Designing an antibody Fv against a Caudoviricetes TMhelix containing protein

The target is a TMhelix containing protein from unclassified Caudoviricetes, possibly one domain of it: MRTLVFITLLLNLTFQPHVVASTLTEDCKVRAETAKVLKMAYDKGLPKSQFLLVYQGSDEWNRSVRDIIHAIYRGDTDNVTASQLYDAVYSICLN

The starting binder, numbered sequentially along each chain, is: VH: QVQLKESGPGILQPSQTLSLTCSFSGFSFTSDDVVVSWIRQPSGKGLEWLAHIFGNDDKYYNPSLKSRLKISKDTSNNQVFLKITSVDTADTATYYCVQLSNNYWGQGTSVTVSS VL: DIVLTQSPGSLAVSLGQRATISCRASESVNEIGGSILHWYQQKPGQPPKLLIYRTSNRASGIPDRFSGSGSRTDFTLTINPVEADDVATYYCQQISLGTITFGAGTKLEIK

This is the structural model for those sequences.
């Protein structure tokens, strides 16, 4: 609970359902998995710009992913694991 | 409205330096959320990426061409530049300026390197 | 660099039929590291136009008869039904590690 609240405040993220053919649960899993993958890449030292290139576009999905990239590379997630970030993003998205 | 327009010399000779300009409008080019790229296409052939420049001035080059490429920008005049040194006939192509953030392509400019 | 191999190189399809274009990557695209695959359409005398982004999402204004699928190394663009306006060359594109690569293209014709 404290870790989830802390991550929410540091990331300052908002989510909306993205996937048309899926339930809220499926959309939230996709968002959480995306955040986990980005965190793992950051922890391995991969450069920010390669992910910004991947999520180009002005739609809600791409903007939200770039917000996550900025938060991760700002160091907002340095105190959590990729698995903890998954759980936090999933829980925030559902609520 | 996003617009990009390429300009270049049209024709040049081997060993010269190709200088290309992309003049753009309709977007701010100051953050790493926005990227402009140069992509070329020889007549009747496929697409080849050359370089990226981000609004924060981060730059990336195609590794096979990196020694010949220089990308830069002038944010105050809404321009992106590409230089290709020591051109030969293999550099004959249409050159596109692309704003990847909104996937907007210029019309392209034709460059011929005559033998 | 990831090499993208498209097949077939050219394809002739009757109006109203299904066209299927394959793109195979030399390394997994959708693994850790955020590699992503797009599809472009290029009509003669025009710049390329984004059709499908992130494997399966249609770009704005792209009709439902265009669809994309696949994962890891095997990706497919499907056009169903094919219309006369679809005569073009189709490219897959991947973005990874700060670089972009394109497939060699697939030329679609109406037979």

Every structure and every effect on binding described here is computed, and none is measured by experiment.

1. In the starting design, VL Ile32 in CDR-L1 grazes target Val37, and framework residue VL Tyr53 grazes target Asp59 and Asn62. Would VL Ile32Thr + VL Tyr53Gln hurt the binder's grip? Result: No, it is predicted to improve it, and this mutant becomes the incumbent, the design that further mutations build on. The threonine adds light contact with target Glu33 and Thr34, and the glutamine with target Gln56. Smaller polar side chains may suit these polar surroundings, though neither mutation can be credited alone.

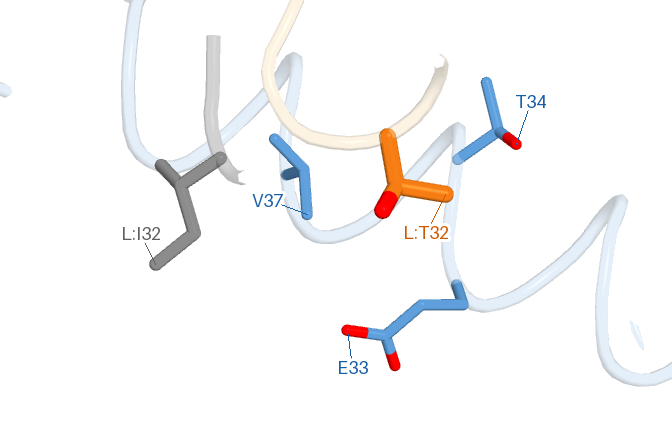
VL Ile32Thr near target Glu33, Thr34 and Val37, with the old binder laid onto the new pose, the old side chain gray, the new one orange and target residues blue. Dashes in these pictures mark polar contacts in a single prediction; the discussion ignores those that don't recur across predictions.

2. VH Asp32 in CDR-H1 forms a salt bridge with target Lys48 and rests against target Leu52. What does VH Asp32Glu do to complex formation? Result: It is predicted to leave it about the same, so the incumbent stays. The longer glutamate reaches target His70, but it keeps the same charge and salt bridge, which may be why little changes.

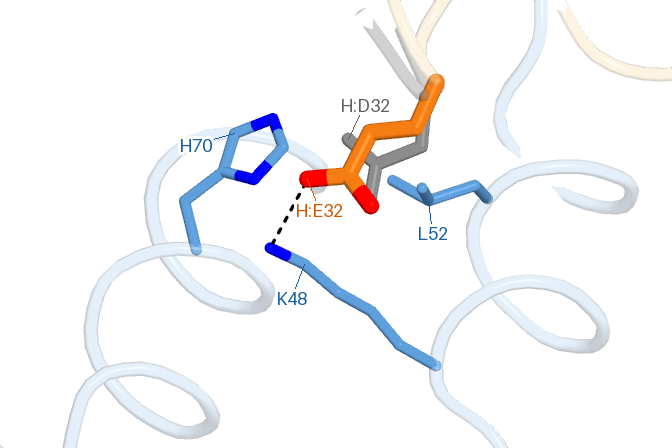
VH Asp32Glu with target Lys48, Leu52 and His70.

3. VH Phe54 in CDR-H2 lies against target Ser49 and Leu53, while VL Thr32 brushes target Glu33, Thr34 and Val37. Which word describes the predicted binding consequence of VH Phe54Leu + VL Thr32Ile? Result: Decline. The isoleucine settles against target Val37, but the leucine loses target Leu53 and hardly reaches Ser49. Losing the broad aromatic ring, the polar threonine or both could be responsible.

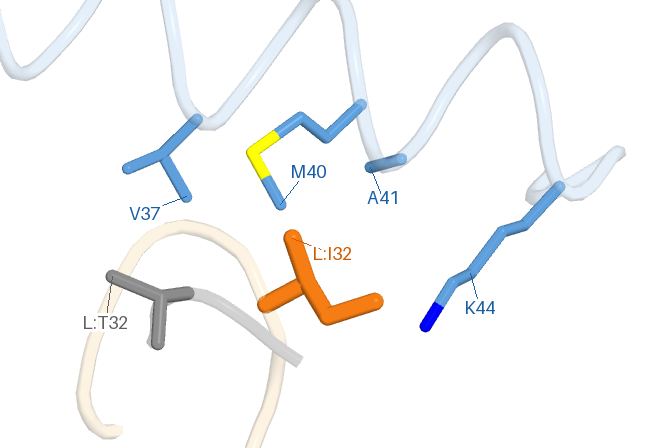
VL Thr32Ile near target Val37, Met40, Ala41 and Lys44, with the old binder laid onto the new pose.

4. VH Asn102 in CDR-H3 just reaches target Ser58. Is VH Asn102Glu worth pursuing? Result: Not for binding, which is predicted to be essentially unchanged. Glutamate sits more closely against that serine, but its charge gains no salt bridge.

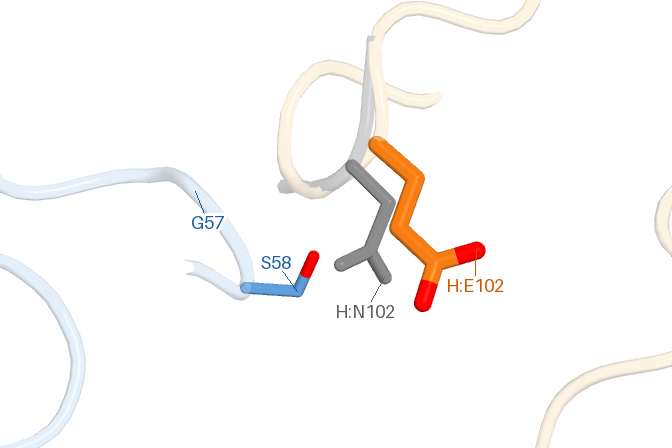
VH Asn102Glu with target Gly57 and Ser58.

5. VH Asp32 contacts target Lys48 and Leu52, and VL Gly34 in CDR-L1 skims target Phe51 and Val54. Does VH Asp32Glu + VL Gly34Glu push affinity up or down? Result: Up, by prediction, and this mutant becomes the incumbent. VH Glu32 again adds target His70, while VL Glu34 meets target Val30 and Trp61 and hydrogen-bonds to the tryptophan. Hydrogen bonds also appear from VL Thr32 to target Tyr55 and from VL Gln53 to target Asp59. Since VH Asp32Glu alone is neutral, the gain probably comes from VL Glu34, which supplies a side chain where glycine has none.

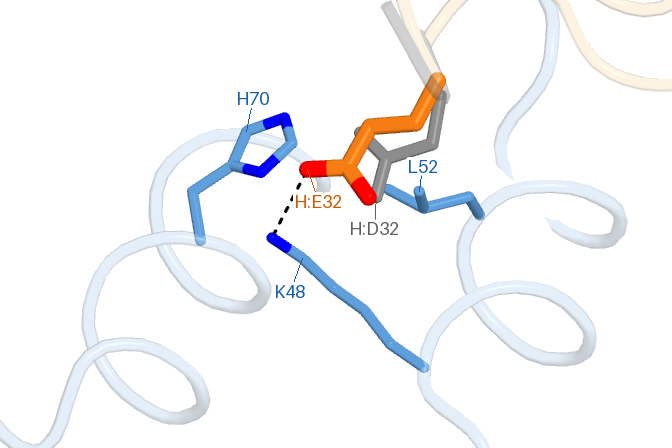
VH Asp32Glu beside target Lys48, Leu52 and His70.

6. VL Thr32 now contacts target Val37 and Phe51 and bonds to Tyr55, while VL Glu34 engages target Val30 and Trp61. What is the verdict on VL Thr32Leu + VL Glu34Gly? Result: Unfavorable, with weaker predicted binding. Leucine keeps only target Val37, glycine merely skims the surface, and VH Tyr60 loses a hydrogen bond to the backbone of target Gln50. Removing the hydrogen-bonding groups that face the target's Tyr55 and Trp61 is a plausible cause.

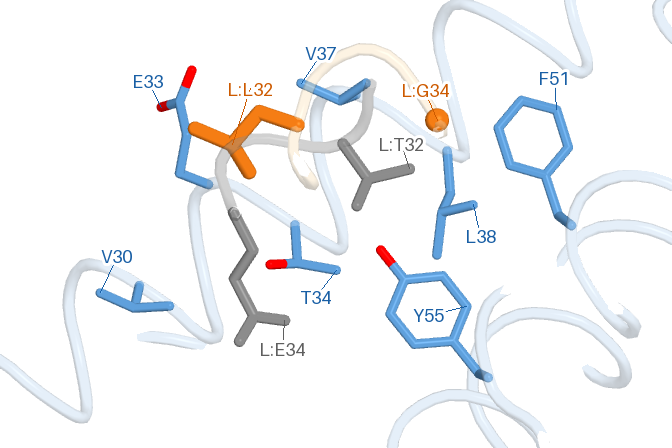
VL Thr32Leu + VL Glu34Gly with target Val30, Val37, Phe51, Tyr55 and their neighbors.

7. In this incumbent too, VH Asn102 only brushes target Ser58. Would VH Asn102Glu loosen the binder's grip here? Result: No, binding is expected to hold steady. The glutamate makes no lasting contact, and VL Glu34 slips off target Val30. The same outcome in two backgrounds suggests that neither side chain at VH position 102 contributes much.

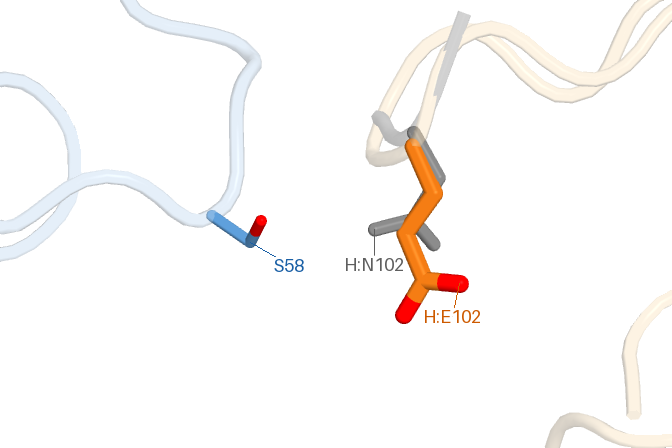
VH Asn102Glu with target Ser58.

8. VH Asp33 in CDR-H1 forms a salt bridge with target Arg66 and hydrogen bonds with target His70 and Gln56. VH Phe54 covers target Ser49 and Leu53. How does VH Asp33Asn + VH Phe54His affect complex formation? Result: It is predicted to be strongly disfavored. Asparagine keeps the hydrogen bonds but, being neutral, loses the salt bridge. The histidine retains only target Ser49, and VH Val35 also leaves target Leu53. The lost charge pairing and hydrophobic cover probably outweigh new contacts from VL Leu97 to target Gln50 and Phe51.

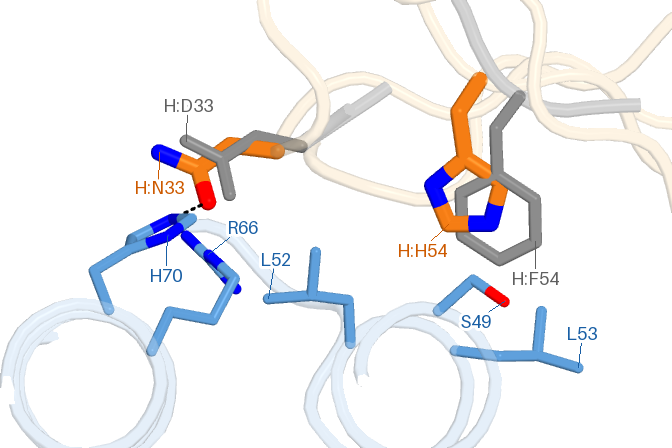
VH Asp33Asn + VH Phe54His with target Ser49, Leu52, Leu53, Arg66 and His70.

9. VH Leu100 in CDR-H3 rests against target Gln56. What is the predicted binding consequence of VH Leu100Gln? Result: Decline. Glutamine keeps that contact, but VH Asp58 loses its hydrogen bond to target Ser49, and VH Tyr60 lets go of target Gln50. The effect looks indirect, with the hydrophobic leucine perhaps helping to seat the surrounding loops.

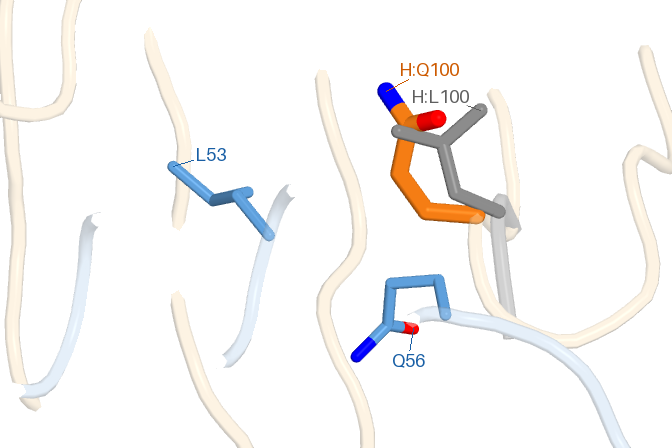
VH Leu100Gln with target Leu53 and Gln56.

10. VL Glu31 in CDR-L1 lies against target Phe51. VL Arg54 in CDR-L2 forms a salt bridge with target Asp59 and leans on target Trp61. Is VL Glu31Leu + VL Arg54Gly worth pursuing? Result: No, it is predicted to bind far worse. Leucine only grazes target Val37 and Phe51, glycine makes no stable contact, and CDR-H2 loses hydrogen bonds to target Ser49 and Gln50. Removing arginine's charge and long side chain is a likely cost, although the two mutations are not separated.

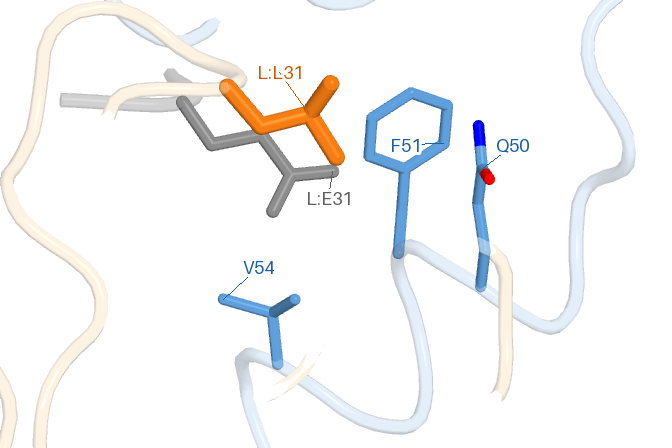
VL Glu31Leu with target Gln50, Phe51 and Val54.

11. VH Glu32 pairs with target Lys48 and contacts target Leu52 and His70. Which way does VH Glu32Ser move affinity? Result: Neither direction, the prediction suggests. Serine gives up the salt bridge and only brushes these residues. The bridge therefore seems dispensable, perhaps because pairing the charges scarcely repays the cost of taking them out of water.

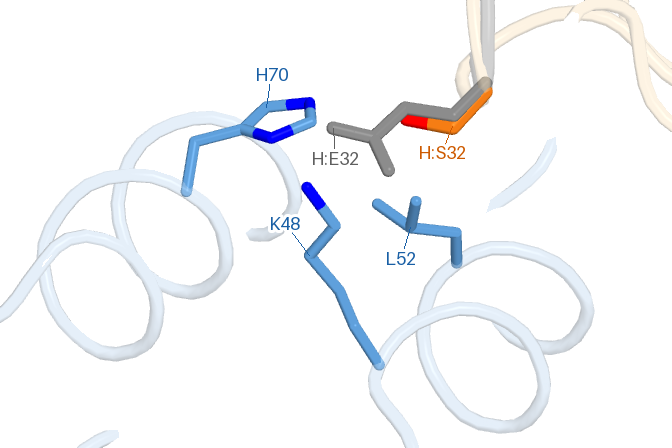
VH Glu32Ser with target Lys48, Leu52 and His70.

12. The incumbent keeps VH Glu32 beside target Lys48, and VL Gln53 hydrogen-bonds to target Asp59 and Asn62. What is the verdict on VH Glu32Asp + VL Gln53Tyr? Result: Unfavorable, with much weaker predicted binding. Aspartate preserves the salt bridge, while tyrosine rests on target Asp59 without either hydrogen bond. VH Asp33 and VH Tyr60 also lose backbone hydrogen bonds. Because aspartate and glutamate perform alike in mutant 2, suspicion falls on the loss of glutamine, whose amide can both donate and accept hydrogen bonds.

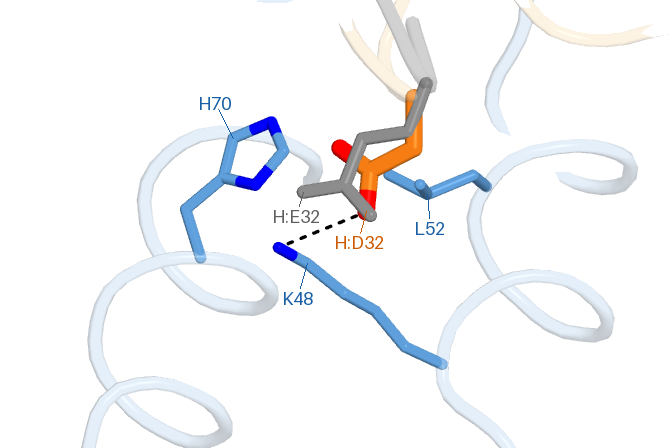
VH Glu32Asp with target Lys48, Leu52 and His70.

13. VL Ile95 in CDR-L3 sits against target Leu53 and Val54. Would VL Ile95Val hurt the binder's grip? Result: No, it is predicted to improve it, and this mutant becomes the incumbent. Valine touches the same residues, and VH Asp58 loses its hydrogen bond to target Ser49, so the contacts do not explain the gain. A side chain one carbon smaller may simply fit more comfortably.

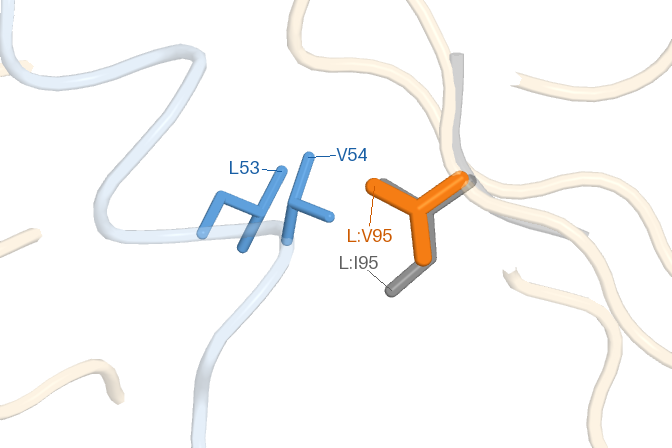
VL Ile95Val with target Leu53 and Val54.

14. VH Leu100 contacts target Gln56, and VL Gly98 in CDR-L3 skims target Gln50 and Leu53. What does VH Leu100Gln + VL Gly98Ser do to complex formation? Result: It is predicted to be strongly disfavored. The glutamine stays on target Gln56 and the serine presses against target Gln50, which VH Tyr60 no longer contacts. VH Asp58 and VL Glu34 lose contacts too. VH Leu100Gln is already unfavorable alone, and the serine may add to the cost.

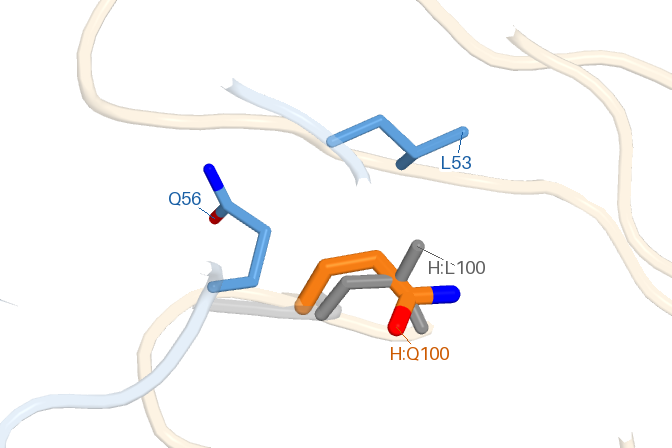
VH Leu100Gln beside target Leu53 and Gln56.

15. VH Asp33 engages target Arg66, His70 and Gln56, while VL Thr32 hydrogen-bonds to target Thr34 and Tyr55. Which word sums up the predicted effect of VH Asp33Gln + VL Thr32Asp on binding? Result: Decline, and a large one. This mutant cannot be placed reliably on the target, so its contacts are unknown. Possible causes are removing the charge that pairs with target Arg66 and adding an acid near target Glu33.

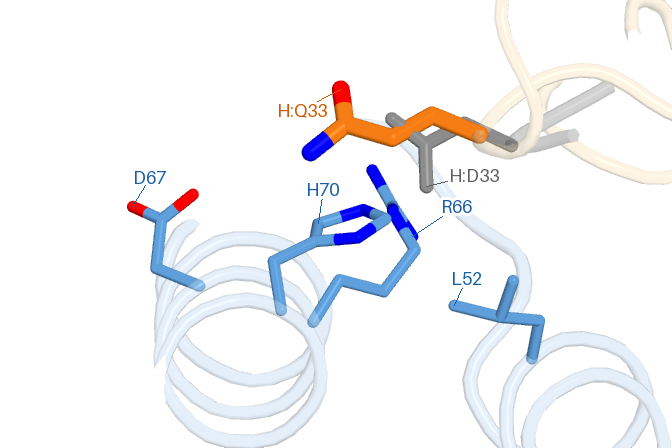
VH Asp33Gln with target Leu52, Arg66, Asp67 and His70.

16. VL Ser96 in CDR-L3 has no lasting target contact, and VL Gly98 lightly touches target Gln50 and Leu53. Is VL Ser96Asp + VL Gly98Ser worth pursuing? Result: No, its predicted binding is far worse. Neither residue gains a contact, but the pose shifts. VL Thr32 loses its hydrogen bond to target Tyr55, VL Ile36 leaves that same ring, and VL Glu34 leaves target Val30. These CDR-L3 positions may matter by setting the loop's shape.

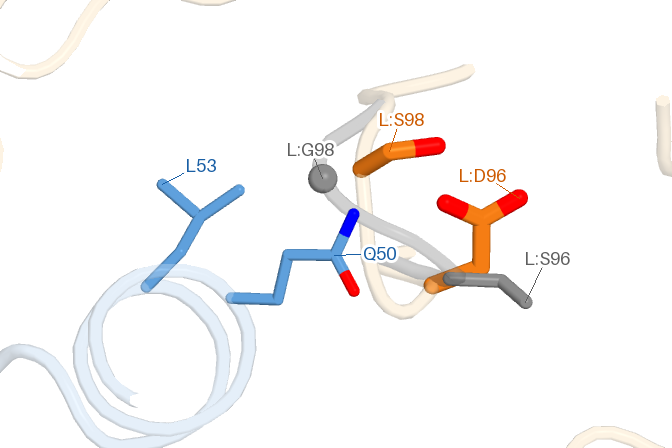
VL Ser96Asp + VL Gly98Ser with target Gln50 and Leu53.

17. VH Ser101 in CDR-H3 bonds through its hydroxyl to target Gln56 and makes backbone hydrogen bonds with target Gln56, Gly57 and Ser58. VL Asn57 in CDR-L2 grazes target Val20. Does VH Ser101Ala + VL Asn57Leu push affinity up or down? Result: Sharply down, by prediction. Alanine keeps only the backbone bonds. Leucine settles onto target Val20, while CDR-L1 loses packing against target Val30 and Tyr55. The missing hydroxyl is a plausible cause, but the leucine may share the blame.

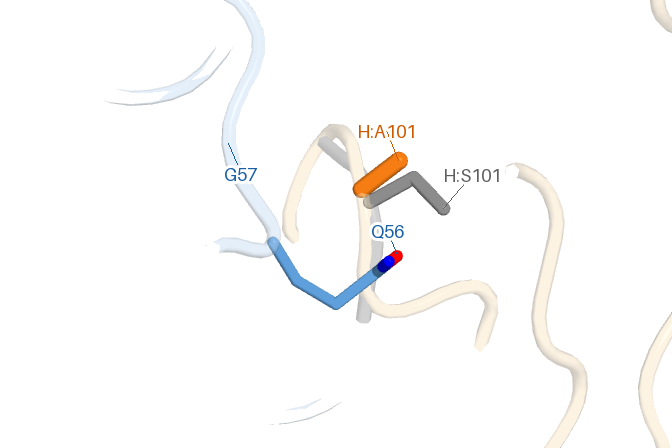
VH Ser101Ala with target Gln56 and Gly57.

18. VL Gly33 in CDR-L1 just reaches target Glu33, and VL Gly98 skims target Gln50 and Leu53. What is the verdict on VL Gly33Arg + VL Gly98Ser? Result: Unfavorable, with far weaker predicted binding. Arginine lies against target Glu33 without a salt bridge, and serine finds no steady partner. VL Leu97 gains contacts, but VH Val35 leaves target Leu53, VL Glu34 leaves target Val30, and VL Gln53 loses its bond to target Asp59. Either glycine may allow a loop shape that larger residues resist.

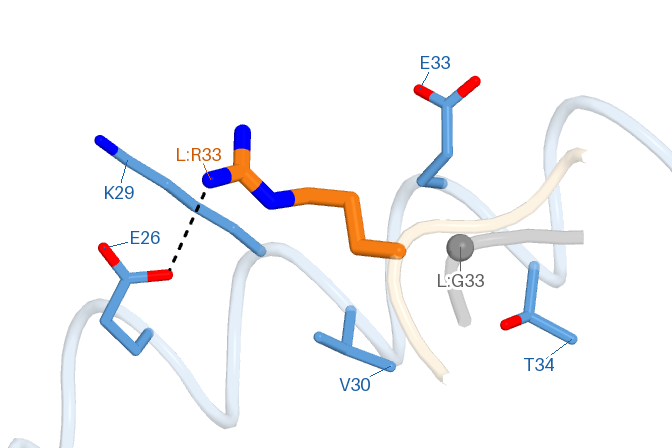
VL Gly33Arg with target Glu26, Lys29, Val30, Glu33 and Thr34.

The best design overall is mutant 13, which carries VH Asp32Glu + VL Ile32Thr + VL Gly34Glu + VL Tyr53Gln + VL Ile95Val. It is predicted to bind far better than the starting design, and its modelled interface is moderately confident.

Its sequence is: VH: QVQLKESGPGILQPSQTLSLTCSFSGFSFTSEDVVVSWIRQPSGKGLEWLAHIFGNDDKYYNPSLKSRLKISKDTSNNQVFLKITSVDTADTATYYCVQLSNNYWGQGTSVTVSS VL: DIVLTQSPGSLAVSLGQRATISCRASESVNETGESILHWYQQKPGQPPKLLIQRTSNRASGIPDRFSGSGSRTDFTLTINPVEADDVATYYCQQVSLGTITFGAGTKLEIK

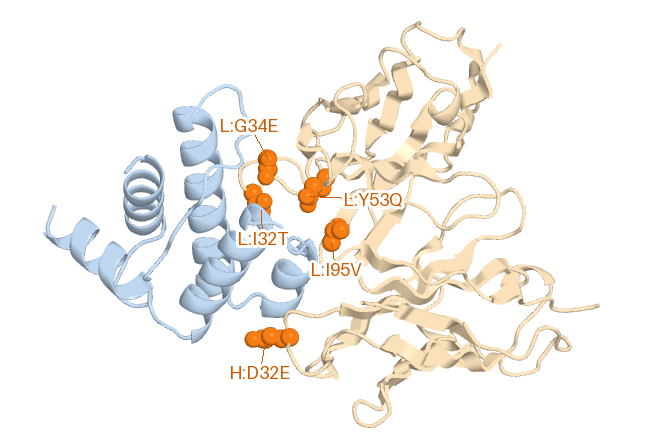
The final complex, with the target pale blue, the binder pale orange and the side chains that differ from the start as orange spheres.

The predictions favor a binder that covers target Leu53 and Val54 with hydrophobic side chains: VH Val35, VH Phe54, VL Ile36 and, in preference to isoleucine, VL Val95. Around that patch they favor matched polar partners. These are an acid at VH 33 for target Arg66, small hydroxyl side chains at VH 101 for target Gln56 and at VL 32 for target Tyr55, and glutamine at VL 53 for target Asp59 and Asn62. Target Trp61 is met by the long side chains of VL Glu34 and VL Arg54. Most of these preferences are inferred from paired mutations.

VH positions 32 and 102 tolerate the substitutions tried. The predictions argue against replacing VH Leu100 with polar glutamine, stripping away the polar partners above, or enlarging the glycines at VL 33 and VL 98. Every mutant containing VL Gly98Ser is predicted to bind far worse, although neither glycine is ever changed alone.